# Nanobody variants against Zinc finger BED domain-containing protein 5

Target, Zinc finger BED domain-containing protein 5: MHQDIPENLKTLPLSDSTVKRRIDEMAVNIEKNLISILQNSSFSMQLDESTLADNNALLMACVHYFDENNTLQEEMLFAIKLITDTRGLSIFNIVKSYFTKNNIPLNNIVACLLMKHHQW

Starting nanobody, numbered sequentially along the chain: QVQLQESGGGLVQAGGSLRLSCAASGSTDSIFQSGWYRQAPGKEREFVAAIVDDGSTNYADSVKGRFTISRDNAKNTVYLQMNSLKPEDTAVYYCAVSLMGRLYRAYWGQGTQVTVSS

Here is the predicted structure of the unmutated complex.
Amino acid sequence: MHQDIPENLKTLPLSDSTVKRRIDEMAVNIEKNLISILQNSSFSMQLDESTLADNNALLMACVHYFDENNTLQEEMLFAIKLITDTRGLSIFNIVKSYFTKNNIPLNNIVACLLMKHHQW
Amino acid sequence: QVQLQESGGGLVQAGGSLRLSCAASGSTDSIFQSGWYRQAPGKEREFVAAIVDDGSTNYADSVKGRFTISRDNAKNTVYLQMNSLKPEDTAVYYCAVSLMGRLYRAYWGQGTQVTVSS
């Protein structure tokens, strides 16, 4: 590997912020499609909370639903790096706010499981 | 992408007050939680206060009753009102925001110094 390899990055037409913006746009489109499914069908949800290296918690929400072919699908719905404490009440309010913002009826949830992961 | 601009730090005598501000710009619609951390020299960064999109708030025990976090949605700005300041509150205060979505992201400000003299 040559010492001049960093110069090749100067010829790329895309900035770091441009790449991040395009990735975010793709993620929004995938999320919108999943939200539409969850607005119109029953699903179960699993919430996983883990502690990151910087002592912040990560809350990840995954959903399970049957598609039009009766095939069980598992999809990550959202994740969020929690700034607040990780008590279950705060997590419920975060989840409820997400569903309210995206017009997903809470009644479509047929089961919900919360998993907490310790870092030893 | 979110950019954070902190302001309001400075030097104050014990018992005094300061108000910190954190203005957010860029793709702010995805911000779900905003908050403040602080780090004193030689110590680990510690949680101070946070506010969620629905208006609910949380505080560290060491600041309850003295500090108040609030948000102005029209300005995309989060405030930390710090009253009854103590020398132990001396630290660099960092604003943080967390985005919710399939690609979660968190952003930190550069920090603002708060110094409380005896």
């Amino acid at each position: 590997m040559h010492q001049d390899i960093p110069e090749n990055l100067k010829t790329l037409p895309l900035s770091d912020s441009t790449v991040k913006r395009r990735i975010d746009e793709m993620a929004v489109n995938i999320e919108k499609n999943l939200i539409s499914i969850l607005q119109n069908s029953s699903f179960s949800m699993q919430l996983d909370e883990s502690t990151l290296a910087d002592n912040n918690a990560l809350l990840m929400a995954c959903v399970h639903y049957f598609d039009e072919n009766n095939t069980l699908q598992e999809e990550m719905l959202f994740a969020i790096k929690l700034i607040t404490d990780t008590r279950g009440l705060s997590i419920f309010n975060i989840v409820k706010s997400y569903f309210t913002k995206n017009n997903i009826p809470l009644n479509n949830i047929v089961a919900c499981l919360l998993m907490k992961h310790h870092q030893w | 992408q979110v950019q954070l601009q902190e302001s309001g730090g400075g030097l104050v005598q014990a018992g005094g007050s300061l108000r910190l501000s954190c203005a957010a710009s860029g793709s702010t619609d995805s911000i779900f939680q905003s908050g403040w951390y602080r780090q004193a020299p030689g110590k680990e960064r510690e949680f101070v206060a946070a506010i969620v999109d629905d208006g609910s708030t949380n505080y560290a025990d060491s600041v309850k009753g003295r500090f108040t976090i609030s948000r102005d949605n029209a300005k995309n700005t989060v405030y930390l009102q710090m009253n009854s300041l103590k020398p132990e509150d001396t630290a660099v205060y960092y604003c943080a925001v967390s985005l919710m979505g399939r690609l979660y992201r968190a952003y930190w400000g550069q920090g603002t110094q708060v110094t409380v003299s005896s």

All structures and binding outcomes here are computed predictions, and none comes from an experiment.

## M100I

Binder Met100, in CDR3, lies against target Phe78, Ile80 and Tyr98. The M100I variant is predicted to be a much stronger binder and becomes the parent sequence. Ile100 touches the same residues, while binder Arg102 gains a backbone hydrogen bond to target Glu31. A branched, less flexible side chain probably fits this hydrophobic patch at a lower entropic cost.

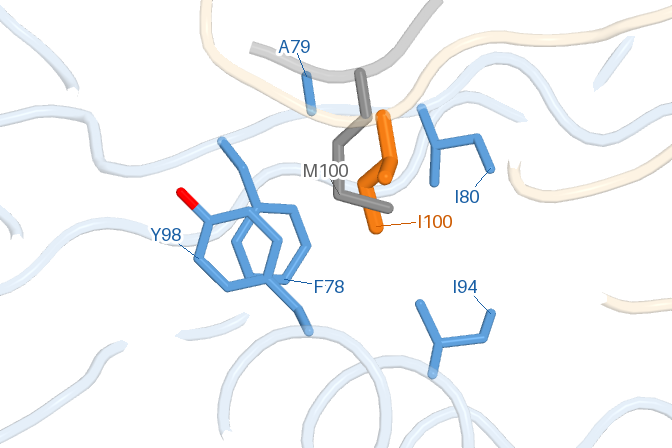
M100I beside target Phe78, Ile80 and Tyr98, with the old side chain gray, the new one orange and target residues blue. The close-ups each come from a single predicted structure, whose polar contacts are dashed; only those that persist from model to model count as bonds in the text.

## V97W, L99I and G101I

In CDR3, Val97 grazes target Ile83, Leu99 grazes target Ala79 and Ile80, and Gly101 shares a backbone hydrogen bond with target Ala79. This variant's predicted affinity decreases sharply. No reliable pose emerges. Added bulk may disrupt the loop's fit, but the replacements cannot be judged separately.

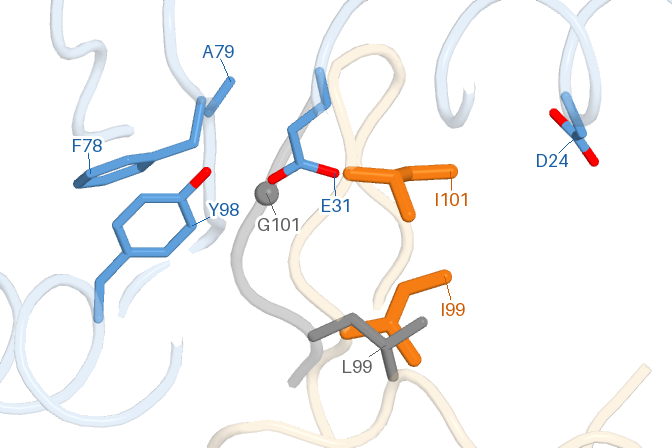
G101I and L99I near target Phe78, Ala79 and Tyr98.

## G101V

This replacement changes only binder Gly101, whose backbone pairs with the target strand at Ala79. Predicted binding deteriorates greatly, again without a dependable pose. The loop probably needs the small size or backbone freedom of glycine to meet the strand well.

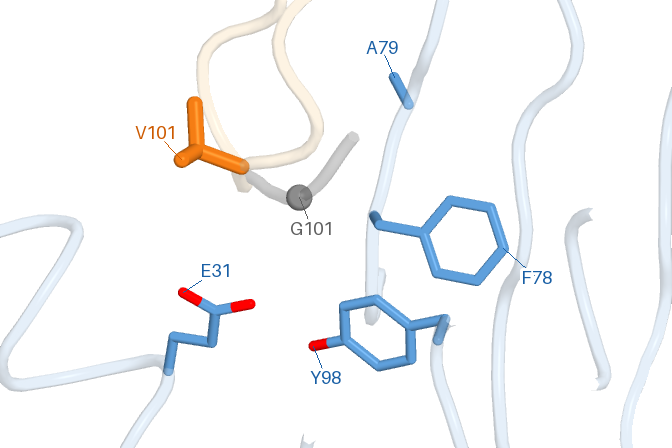
G101V near target Glu31, Phe78, Ala79 and Tyr98.

## S30N

Ser30, in CDR1, only brushes target Lys101. Carrying S30N, the binder forms a predicted interaction that roughly matches the parent's, and the parent is retained. Asn30 hydrogen-bonds to that lysine, but binder Phe32 loses contact with target Ser97. A polar bond at the rim may add little because water competes for it.

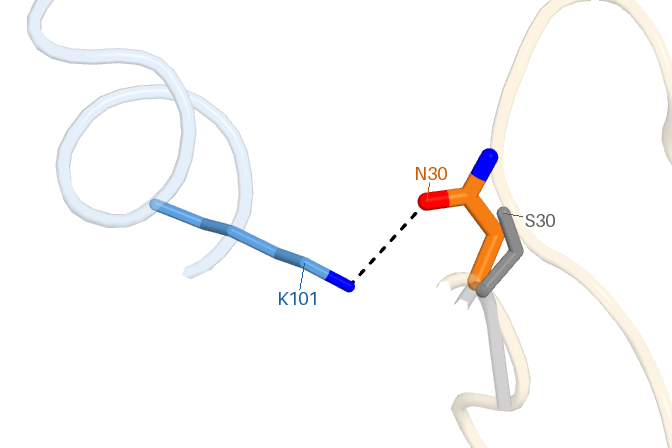
S30N beside target Lys101.

## S30Q, I100T and L103Y

Binder Ser30 sits near target Lys101, Ile100 covers the hydrophobic patch, and Leu103, in CDR3, rests on target Asp24. Under these replacements, the modelled interface becomes weaker. Tyr103 hydrogen-bonds to Asp24, but Gln30 and Thr100 make only marginal contact. Poorer coverage of the patch by the smaller, polar threonine is a plausible contributor.

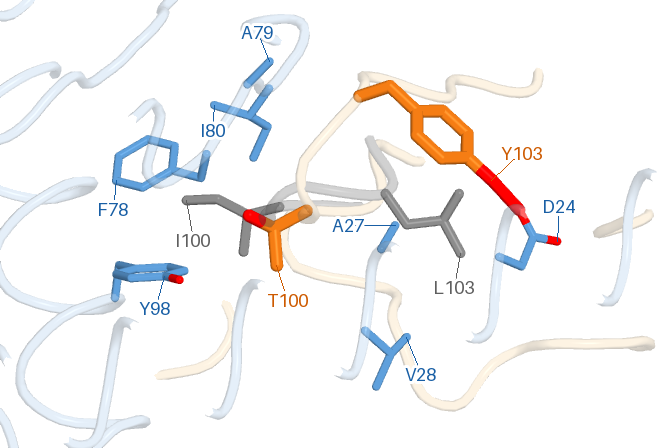
I100T and L103Y with target Asp24, Phe78, Ile80 and Tyr98.

## R102K

Arg102, in CDR3, lies along target Ala27, Ile30, Glu31 and Met76, with hydrogen bonds to the last two. The R102K variant is predicted to be about as effective a binder as the parent, which stays in place. The pose shifts and Lys102 has no stable contact. New hydrogen bonds from binder Gln33 to the backbone of target Lys81 and Thr84 may compensate.

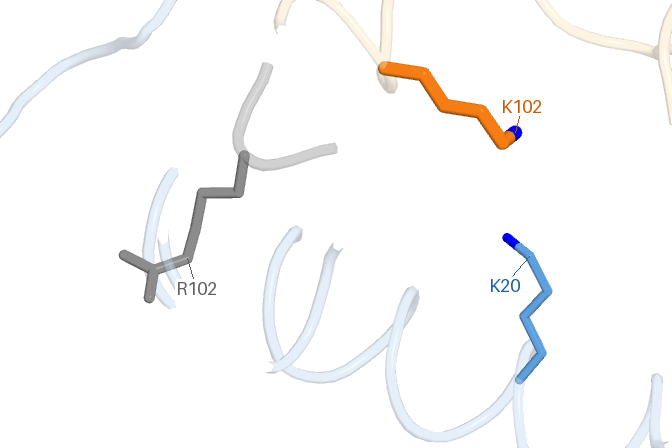
R102K near target Lys20, with the parent superimposed on the variant's pose.

## S30N, Q33S and Y104G

In CDR1, Ser30 skims target Lys101, while Gln33 contacts target Ile83 and hydrogen-bonds to its backbone. Tyr104, in CDR3, covers target Leu58, Ala79 and Lys81. The variant's computed affinity decreases. Ser33 makes no lasting contact and Gly104 scarcely reaches Ala79. Since S30N alone is neutral, the shortened side chains are the likelier cause.

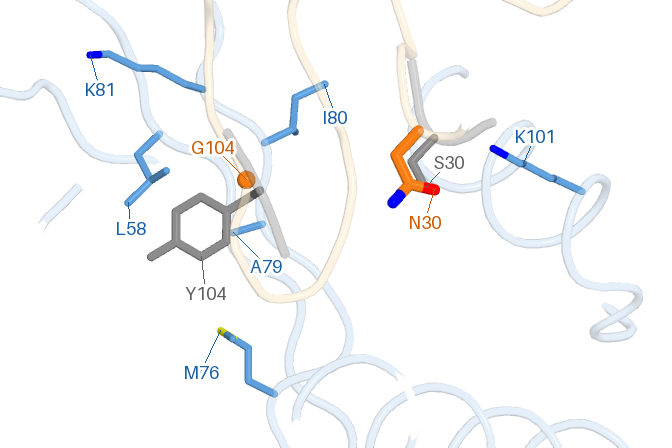
Y104G and S30N with target Leu58, Ala79, Lys81 and Lys101.

## G35F

Gly35, in CDR1, lightly touches target Ile83. After G35F, predicted binding deteriorates markedly. Phe35 meets target Ile83 and Thr86, but the pose shifts, separating binder Gln33 from Ile83 and framework Phe47 from target Thr84. In this sequence, the ring appears to displace existing contacts without making up for them.

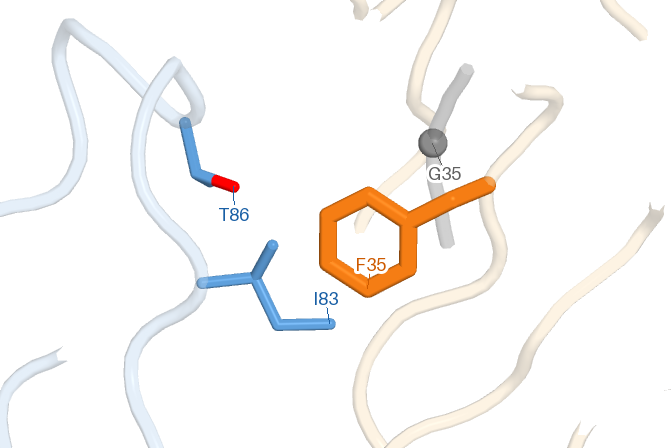
G35F beside target Ile83 and Thr86.

## S98G

Ser98, in CDR3, touches target Ile80 and Ile83 and hydrogen-bonds to the backbone of target Lys81. Carrying S98G, the binder forms a weaker predicted interaction than the parent. Gly98 keeps only a faint contact with Ile83. Removing the hydroxyl probably costs the loop an anchor on the strand.

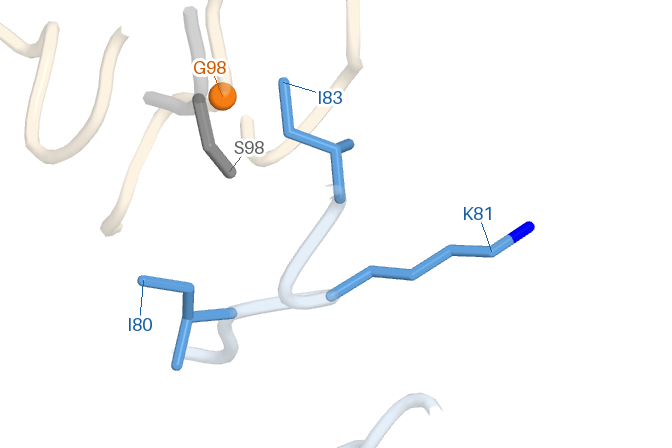
S98G with target Ile80, Lys81 and Ile83.

## A50V, D53E and S98K

In CDR2, Ala50 grazes target Ile83, and Asp53 grazes target Ser97 and Lys101. Binder Ser98 bonds to the backbone of target Lys81. Under these replacements, the interface is expected to become much weaker. No credible pose is found. A long, charged lysine may not fit the serine's site, although its effect is not isolated.

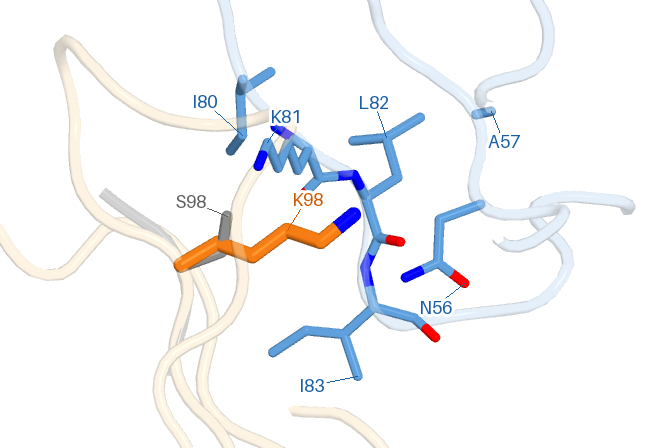
S98K near target Ile80, Lys81 and Ile83, with the variant superimposed on the parent's pose.

## V52T, V97G and G101L

Val52, in CDR2, and Val97, in CDR3, lightly touch target Leu89 and Ile83, respectively, while binder Gly101 pairs with target Ala79. The variant is predicted to be a far weaker binder than the parent and has no reliable pose. This resembles G101V and suggests that losing the glycine contributes.

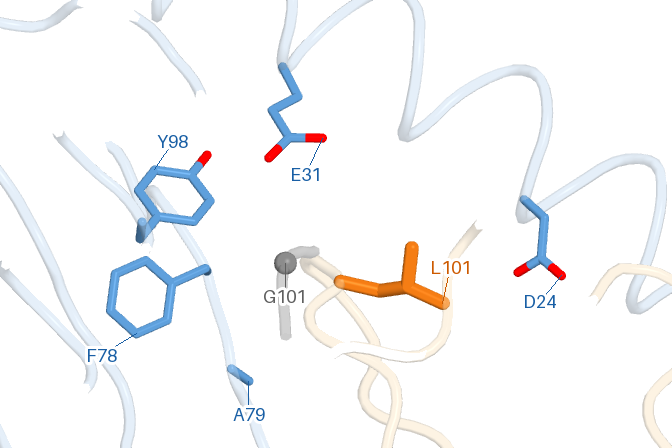
G101L near target Glu31, Phe78, Ala79 and Tyr98.

## D53E, A96N and L103Y

Binder Asp53 brushes target Ser97 and Lys101, Ala96 in CDR3 brushes target Ile83, and Leu103 lies on target Asp24. The variant's predicted affinity decreases steeply. Glu53 hydrogen-bonds to target Ser97 and Tyr103 meets target Ala27, while Asn96 has no persistent contact. Binder Phe47 and Ser98 lose their packing on target Thr84 and Ile83, respectively. These changes do not fully explain so large a decline.

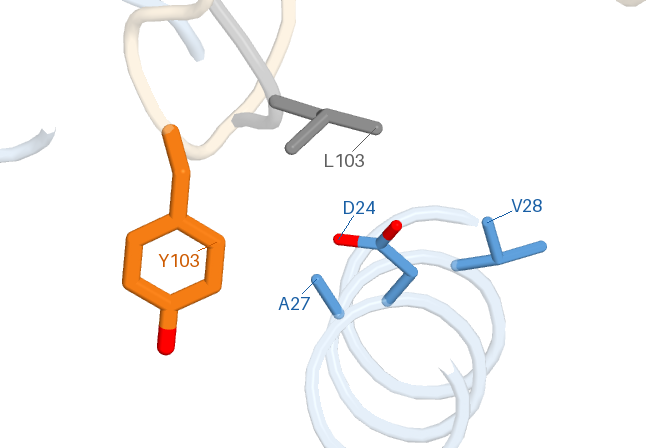
L103Y with target Asp24, Ala27 and Val28.

## F32Y, N58H and A106T

Phe32, in CDR1, rests on target Ile80, Ile94 and Ser97. Asn58, in CDR2, just reaches target Thr84, and Ala106, in CDR3, has no stable contact. After these replacements, predicted binding improves, and the variant becomes the parent sequence. Tyr32 keeps both isoleucines, His58 sits against Thr84, and Thr106 grazes target Lys81. Binder Gln33 also gains target Leu82. Fuller packing along this target loop may help, but no single replacement can be credited.

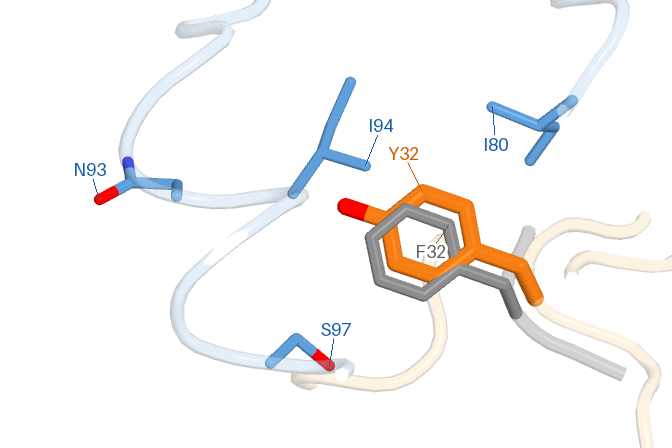
F32Y with target Ile80, Asn93, Ile94 and Ser97.

## S30N, Y32D and G101F

Binder Ser30 skims target Lys101, Tyr32 covers target Ile80 and Ile94, and Gly101 pairs with target Ala79. Carrying these replacements, the binder forms a weaker modelled interaction than the parent. Asn30 makes no regular contact, and Asp32 loses Ile94, plausibly because a short, charged side chain suits that hydrophobic surface poorly. Phe101 keeps the backbone bond and reaches target Asp24, Ala27 and Val28, so a side chain here does not always prevent docking.

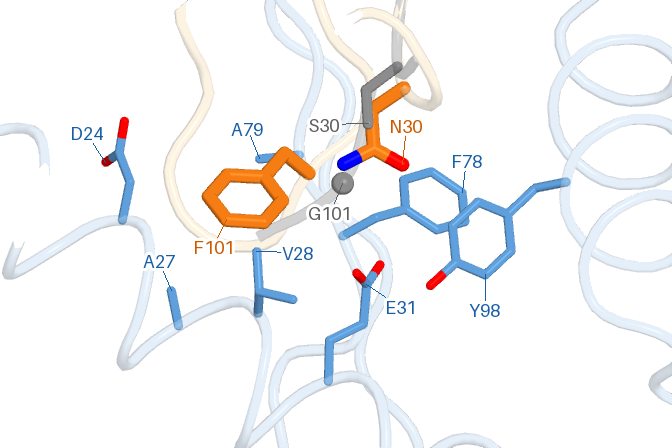
G101F and S30N, with target Asp24, Ala27, Val28 and Ala79 shown.

## H58S, R102L and Y104E

Binder His58 contacts target Thr84, and Tyr104 covers target Leu58 and Ala79. Binder Arg102 lies along target Ile30, Glu31 and Met76 and, in this parent, forms a salt bridge with target Glu75. Under these replacements, the predicted interface becomes weaker. Leu102 preserves the packing but loses the salt bridge and the hydrogen bond to Met76. Ser58 leaves Thr84, and Glu104 touches target Lys81 instead of the hydrophobic pair. Any of these losses could contribute.

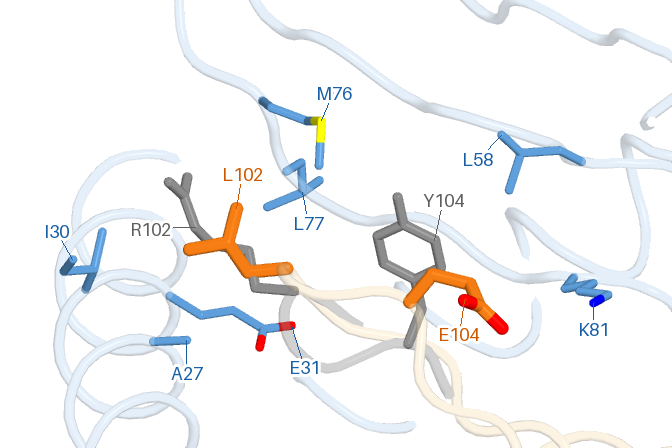
R102L and Y104E with target Ile30, Glu31, Leu58, Met76 and Lys81.

## Y32F, G35F and R105Y

Binder Tyr32 covers target Ile80 and Ile94, and Gly35 grazes target Ile83. Arg105, in CDR3, forms a salt bridge with target Asp24 but lies near the like-charged target Lys20. The variant is predicted to bind about as well as the parent, which is kept. Phe32 retains both isoleucines, and Phe35 again takes Ile83 at the expense of binder Gln33. Tyr105 hydrogen-bonds to Lys20 and Asp24. Relieved repulsion may offset a cost of G35F, although the parent has also changed since that replacement was tested alone.

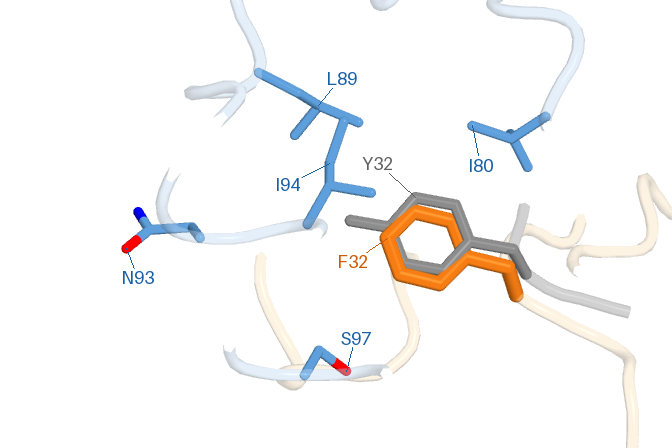
Y32F with target Ile80, Leu89, Ile94 and Ser97.

## Final design and target preferences

The best design carries F32Y, N58H, M100I and A106T. It is predicted to bind far more strongly than the starting nanobody, with moderate confidence in the modelled interface.

Final sequence: QVQLQESGGGLVQAGGSLRLSCAASGSTDSIYQSGWYRQAPGKEREFVAAIVDDGSTHYADSVKGRFTISRDNAKNTVYLQMNSLKPEDTAVYYCAVSLIGRLYRTYWGQGTQVTVSS

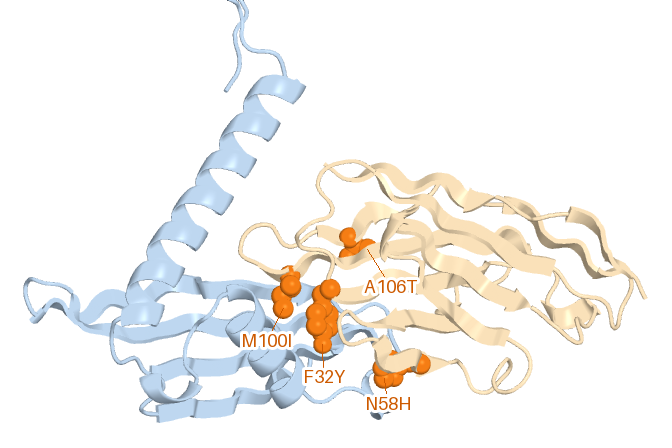
The final complex, with the target pale blue, the binder pale orange and the side chains that differ from the start as orange spheres.

The predictions favor a binder that follows the target strand from Phe78 to Lys81 and covers the hydrophobic surfaces beside it. The clearest support, from single replacements, is in CDR3: isoleucine at 100 against target Phe78, Ile80 and Tyr98, glycine at 101 pairing with target Ala79, and serine at 98 bonding to the backbone of target Lys81.

Combined replacements suggest keeping an aromatic ring at binder position 32 over target Ile80 and Ile94, and tyrosine at 104 over target Leu58 and Ala79. Binder Gln33, Tyr37, Phe47 and His58 hold the target loop around Ile83 and Thr84. Binder position 102 accepts arginine or lysine, and asparagine at 30 brings no predicted benefit.

The predictions disfavor branched aliphatic side chains at binder position 101 and removal of the hydroxyl at 98. More tentatively, they argue against a bulky ring at 35 and against small polar or acidic residues at 32, 100 and 104, where the target presents hydrophobic surface.